The target was the CRISPR type III-B/RAMP module-associated protein Cmr5 from Leadbettera azotonutricia.

Target sequence: MQTKQQKRAEFALEQIANFGTPVPSKSVSFIVSTPTMLLMNGLGQTLAFLLSRGIDGNEGKVFNIIKEWLIKEQFVPEAHNLEFLKKFNSLDQAEYLKAQHETLKLLEWLKRYARAFQAIEGKN

Starting nanobody, numbered sequentially along the chain: QVQLVESGGGLVQAGGSLRLSCAASGFTSTDYVMGWYRQAPGKEREFVAAIYTPKGTTYYADSVKGRFTISRDNAKNTVYLQMNSLKPEDTAVYYCAVIDFGSSPSDDDVDYWGQGTQVTVSS

A model of the two together, with the target as the first chain:
Amino acid sequence: MQTKQQKRAEFALEQIANFGTPVPSKSVSFIVSTPTMLLMNGLGQTLAFLLSRGIDGNEGKVFNIIKEWLIKEQFVPEAHNLEFLKKFNSLDQAEYLKAQHETLKLLEWLKRYARAFQAIEGKN
Amino acid sequence: QVQLVESGGGLVQAGGSLRLSCAASGFTSTDYVMGWYRQAPGKEREFVAAIYTPKGTTYYADSVKGRFTISRDNAKNTVYLQMNSLKPEDTAVYYCAVIDFGSSPSDDDVDYWGQGTQVTVSS
Repeated sequence: MQTKQQKRAEFALEQIANFGTPVPSKSVSFIVSTPTMLLMNGLGQTLAFLLSRGIDGNEGKVFNIIKEWLIKEQFVPEAHNLEFLKKFNSLDQAEYLKAQHETLKLLEWLKRYARAFQAIEGKN
Repeated sequence: QVQLVESGGGLVQAGGSLRLSCAASGFTSTDYVMGWYRQAPGKEREFVAAIYTPKGTTYYADSVKGRFTISRDNAKNTVYLQMNSLKPEDTAVYYCAVIDFGSSPSDDDVDYWGQGTQVTVSS
């Protein structure tokens, strides 16, 4: 039986492949910054920023990872991007803080995997 | 306590093949990543290949894709690295590594390291 930490680590591992295998150095740099971004701005502002940058880049990939995790953990029901944000913004304070804590733990695992699987940029 | 034992290193001609093994003991987790890093003289240690247990998802560095294959046995605690079409540039000490999903994230990227096995590819 998996613990919650093991489930979180497994989910992050599955998601790191969305950035490439190995993970491009630009993506590693962005992913490594995301726990600090969350701590400085809070989850709501972080989600809004990530989505505002479009869905195809590093920002959109991290948005989707956080969204899918919070849906899987039953903080927010299944919803498309803007509807997800609307439902997230309706969480009471206790649930908001739990979601923020869970997201921080997830991003720490994602950071760990990004560093572990980082591409070594070749010299030309 | 976890111990990782590498074997299968040695001297081989360019174009040849080697198979590395890593056996883990004292390890009780059912969810982990196990893989290989290498370090050539004067260079930083670099990622080579990894495999996730239990799903078997694999990851490879670009420099080895198509030439190296990581696999595990059904016992779940031994992984293999089949190295084909070896080049002098593959010469390095190869380290087995484990990321245990049961541990808390640490400052280190890897929870356990092996002692390493030398691979030397001559031209």

All structures and binding effects described here were computed, not measured in a laboratory.

The first design, T57S in CDR2, was checked in silico and looked about as good as the start. Neither threonine nor serine held a steady contact with the target, so the missing methyl group probably mattered little. Binder Y59 lost its hydrogen bond to the backbone of target L13 at no evident cost. The starting nanobody remained the running best.

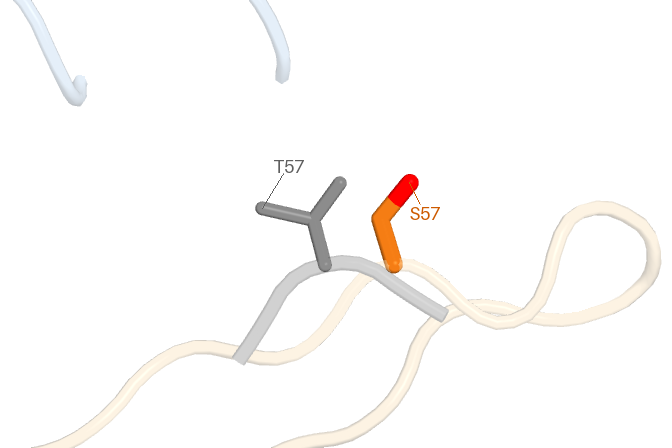
T57S, with no target residue near enough to draw; close-ups show the old side chain in gray, the new one in orange and target residues in blue. Each close-up shows one of several predicted models, with close polar atoms joined by dashes; only those that persist from model to model count as bonds in the text.

The predicted effect of V33M in CDR1 was a large drop in target engagement. Valine had rested against target L13, whereas the methionine design could not be placed on the target with confidence. The longer side chain may not have fitted a space suited to compact valine, though no reliable structure was available to show this. Valine was kept.

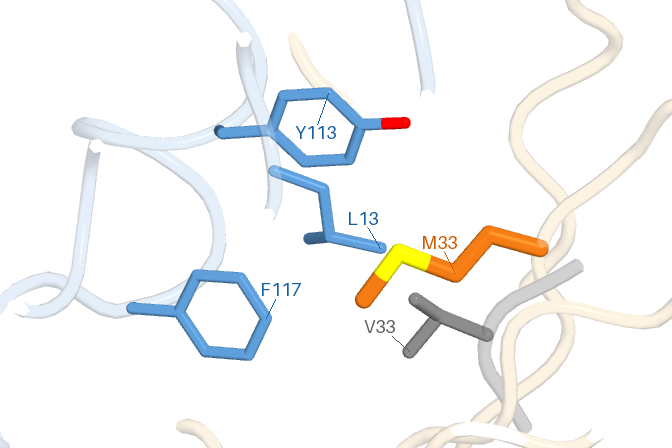
V33M beside target L13, Y113 and F117.

Modeling suggested that, with A50P in CDR2, the binder gained affinity. Alanine had only grazed target F117, while proline packed against it, and the extra nonpolar surface plausibly covered the aromatic ring better. Elsewhere, the backbone of binder S104 gained a hydrogen bond to target R112, and binder F101 lost contact with target Y113. This design became the running best.

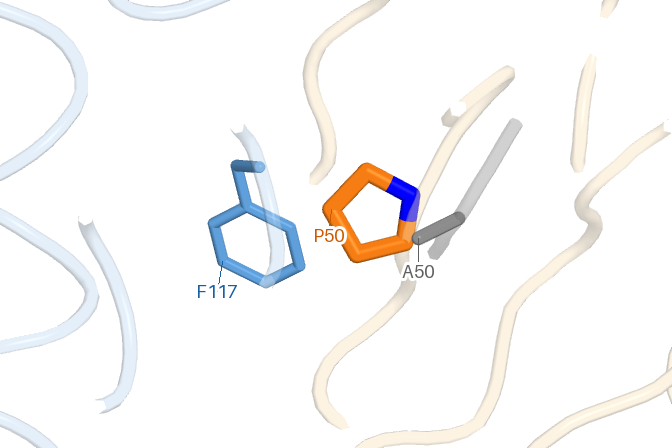
A50P beside target F117.

Introducing G102L into CDR3 of the new running best lowered its predicted affinity. The glycine backbone had formed a hydrogen bond with target Q5, but leucine found no lasting partner. Packing also shifted: binder V33 reached target Y113, for example, while binder I99 left it. Glycine may have allowed a loop shape that leucine could not easily adopt, and it was retained.

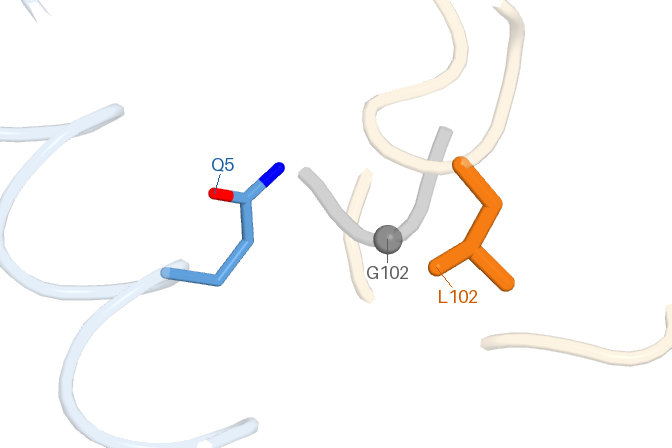
G102L beside target Q5.

Next came S104T in CDR3, which was predicted to worsen binding. The serine backbone had hydrogen-bonded to target R112, whereas threonine made no stable contact, and neighboring binder S103 lost its own bond to that arginine. The branched side chain may have disturbed how this stretch of loop lay against the target helix. The change was dropped.

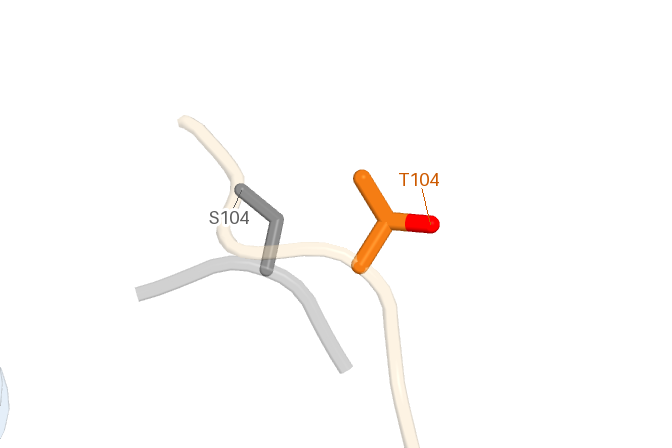
S104T, with the old binder laid onto the new pose and no target residue near enough to draw.

When P54R in CDR2 was checked in silico, it looked like an upgrade. Proline had made no consistent contact, but arginine formed a salt bridge with target E10 and both packed against and hydrogen-bonded to target Q2. Nearby, binder Y52 gained a hydrogen bond to target E10, binder K55 a salt bridge with target E14, and binder D31 packing against target Q2. A long, positive side chain appeared to suit this acidic side of the helix, outweighing the lost bond between binder S104 and target R112. The design, now carrying A50P and P54R, became the running best.

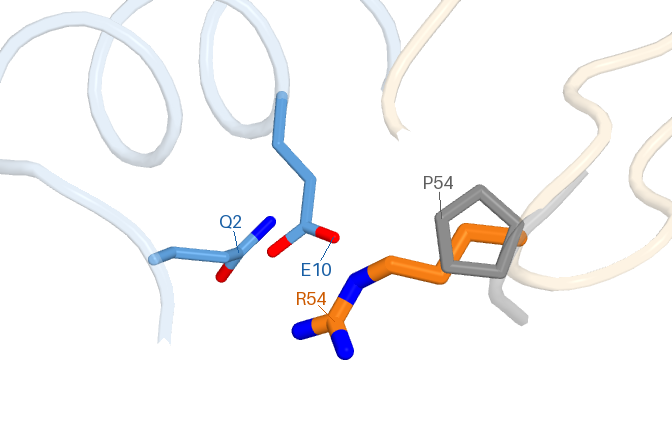
P54R beside target Q2 and E10.

With D111G in CDR3, computed target engagement fell far below that of the running best. Aspartate had formed a salt bridge with target R112, which glycine, lacking a side chain, could not replace. Binder D31 also lost contacts with target Q2, and binder Y52 its hydrogen bond to target E10. The charge pair may therefore have helped position the whole binder, and the aspartate stayed.

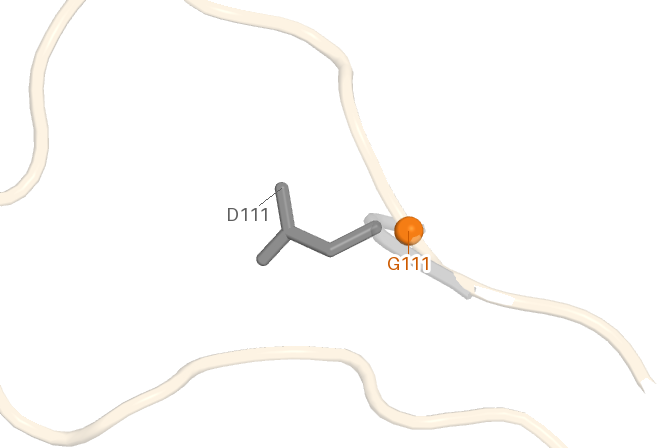
D111G, with the old binder superimposed on the new pose and no target residue close enough to show.

Modeling indicated that the binder lost affinity with F101Y in CDR3. Phenylalanine had lain against target Q6, A9 and E10, with a backbone hydrogen bond to target Q5. Tyrosine kept Q6 and A9 but exchanged the others for packing against target W109 and Y113 and a hydrogen bond to the latter. Accommodating the hydroxyl may have drawn the residue out of a better position, a cost that the new bond did not repay. The change was not carried forward.

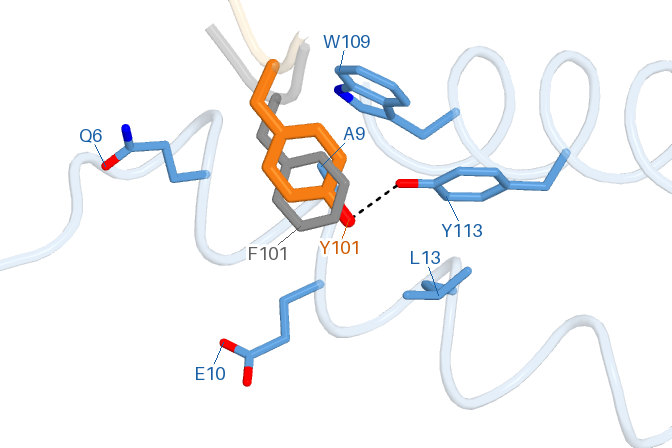
F101Y among target Q6, A9, E10, L13, W109 and Y113.

Introducing I99D into CDR3 sharply lowered the predicted affinity. Isoleucine had nestled against target W109, Y113 and F117, and with aspartate no trustworthy binding arrangement emerged. The likely cause was the loss of hydrophobic packing, together with the cost of burying a charge among aromatic rings. Isoleucine was kept.

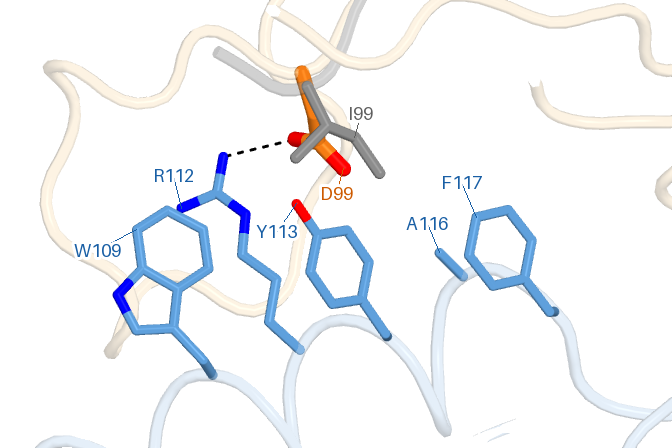
I99D among target W109, R112, Y113, A116 and F117.

Another design carried D111K in CDR3, which was expected to make binding much worse. The salt bridge with target R112 gave way to a glancing contact between two positive residues. Binder D62 gained hydrogen bonds to target T21, but binder D31 lost contacts with target Q2 and Q6. Together with the glycine result, this pointed to a need for negative charge at binder position 111. The running best was unchanged.

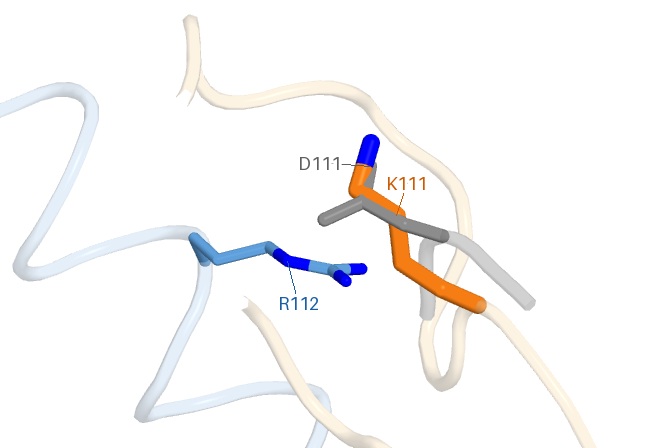
D111K beside target R112.

Checked in silico, V110F in CDR3 looked like a severe downgrade. Valine had only brushed target R112, and phenylalanine made a new contact with target A116. However, binder R54 lost its salt bridge with target E10, and binder Y59 and D62 lost their packing against target L13 and P22, respectively. The bulky ring may have shifted the binder enough to loosen these other parts of the interface. It was not adopted.

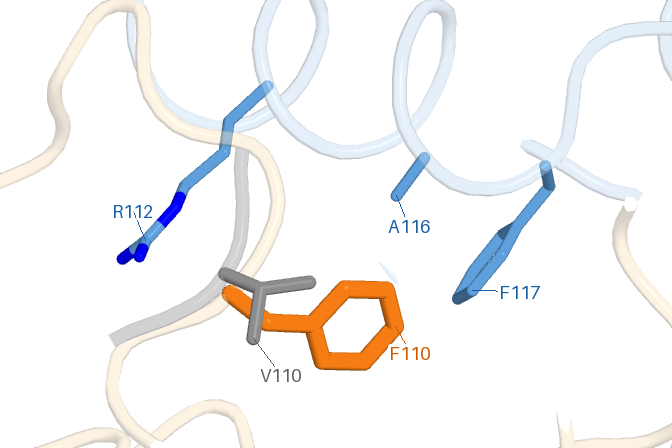
V110F beside target R112, A116 and F117.

Predicted target engagement after P50I in CDR2 was comparable to that of the running best. Isoleucine leaned on target F117 as proline had, although some contacts elsewhere were lost, including the hydrogen bond from binder R54 to target Q2. The earlier gain over alanine thus seemed to come from reaching F117 with a larger nonpolar side chain, more than from proline's rigidity. Proline stayed in place.

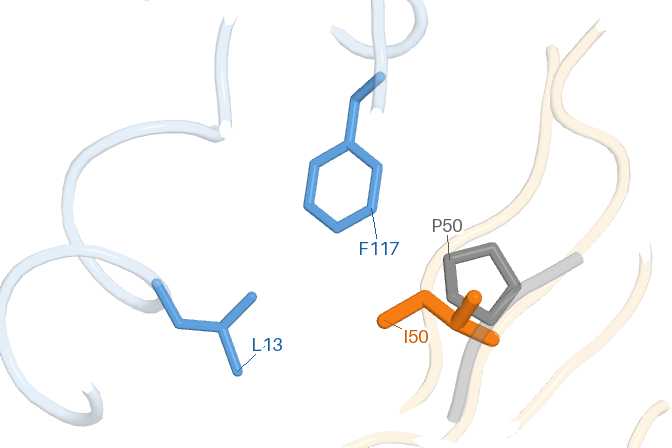
P50I beside target L13 and F117.

Modeling suggested that, with F101L in CDR3, the binder gained affinity. Leucine still packed against target A9 and E10, but gave up the contact with target Q6 and the backbone hydrogen bond to target Q5. Binder D31 and I99 also lost packing against target Q2 and Y113, respectively, so the contacts did not explain the gain. A smaller nonpolar side chain may simply have fitted more easily, consistent with the poorer result for the larger tyrosine. F101L joined A50P and P54R in the running best.

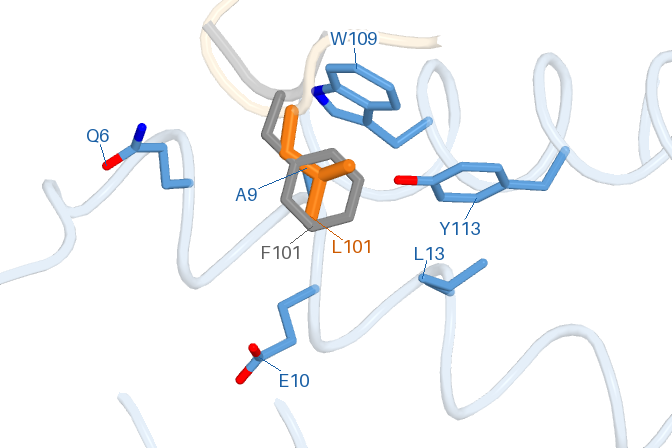
F101L among target Q6, A9, E10, L13, W109 and Y113.

Introducing D108E into CDR3 kept the predicted affinity about the same. Both aspartate and glutamate hydrogen-bonded to target R112 through their backbone, which probably explained why a longer side chain made little difference. The running best kept its aspartate.

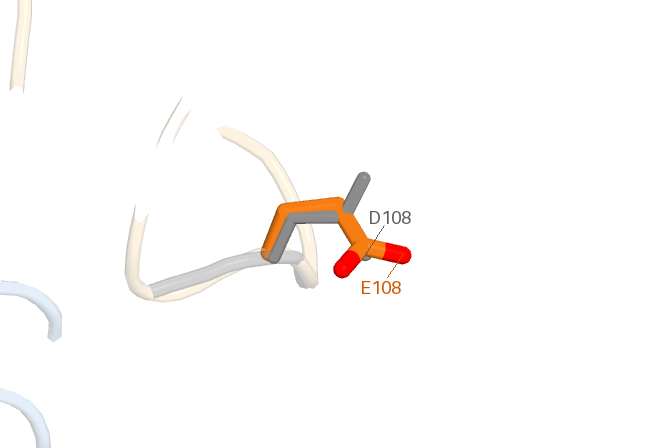
D108E, with no target residue near enough to draw.

Next was Y59H in CDR2, which left modeled binding largely unchanged. Tyrosine had touched target L13 and T21 and hydrogen-bonded to the L13 backbone. Histidine kept T21 and met target F117 in place of L13, apparently an even trade. Tyrosine was retained.

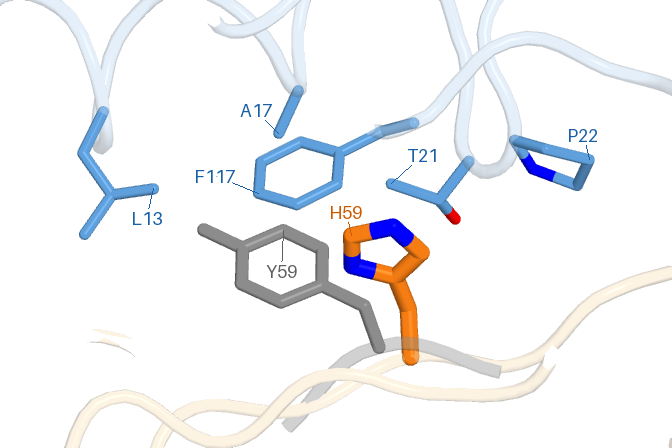
Y59H among target L13, A17, T21, P22 and F117.

D108Q in CDR3, checked in silico, looked neither better nor worse. Glutamine preserved the backbone hydrogen bond to target R112, although binder D109 no longer packed against target A116. As with glutamate, the main chain seemed to do the work here, and even the negative charge appeared dispensable. The running best stood.

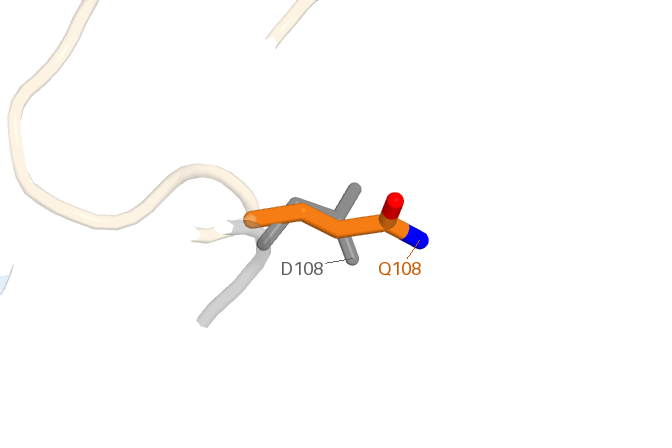
D108Q, with no target residue close enough to show.

The best design overall combined A50P, P54R and F101L. It was predicted to bind far better than the starting nanobody, and its interface was modeled with confidence.

Final sequence: QVQLVESGGGLVQAGGSLRLSCAASGFTSTDYVMGWYRQAPGKEREFVAPIYTRKGTTYYADSVKGRFTISRDNAKNTVYLQMNSLKPEDTAVYYCAVIDLGSSPSDDDVDYWGQGTQVTVSS

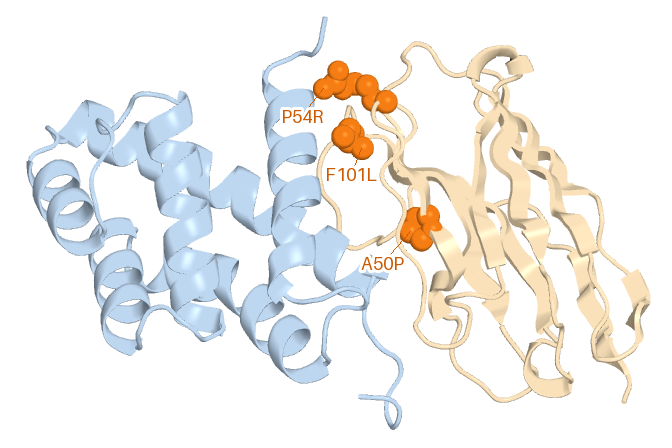
The whole final complex, with the target in pale blue, the binder in pale orange and the side chains that differ from the start as orange spheres.

Overall, the predictions favored a binder with a closely fitted hydrophobic center and complementary charges around it. In the center, binder V33 met target L13 and F117, proline or isoleucine at binder position 50 covered F117, binder I99 lay against target W109, and binder L101 against target A9 and E10. Nonpolar side chains of moderate size suited these positions. Around them, the acidic target residues E10 and E14 were matched by positive binder residues, with R54 pairing with E10 and K55 with both, while target R112 favored aspartate at binder position 111. CDR3 also bound through its backbone, and the predictions preferred glycine at 102 and serine at 104 to the bulkier residues tried. Binder positions 57, 59 and 108 tolerated the changes tested, without benefit.

The predictions argued against placing a charge at binder position 99, removing or reversing the charge at 111, and adding bulk at 33, 101 or 110. They also did not reward new contacts as such, since a side chain that gained one locally could cost the binder others across the interface.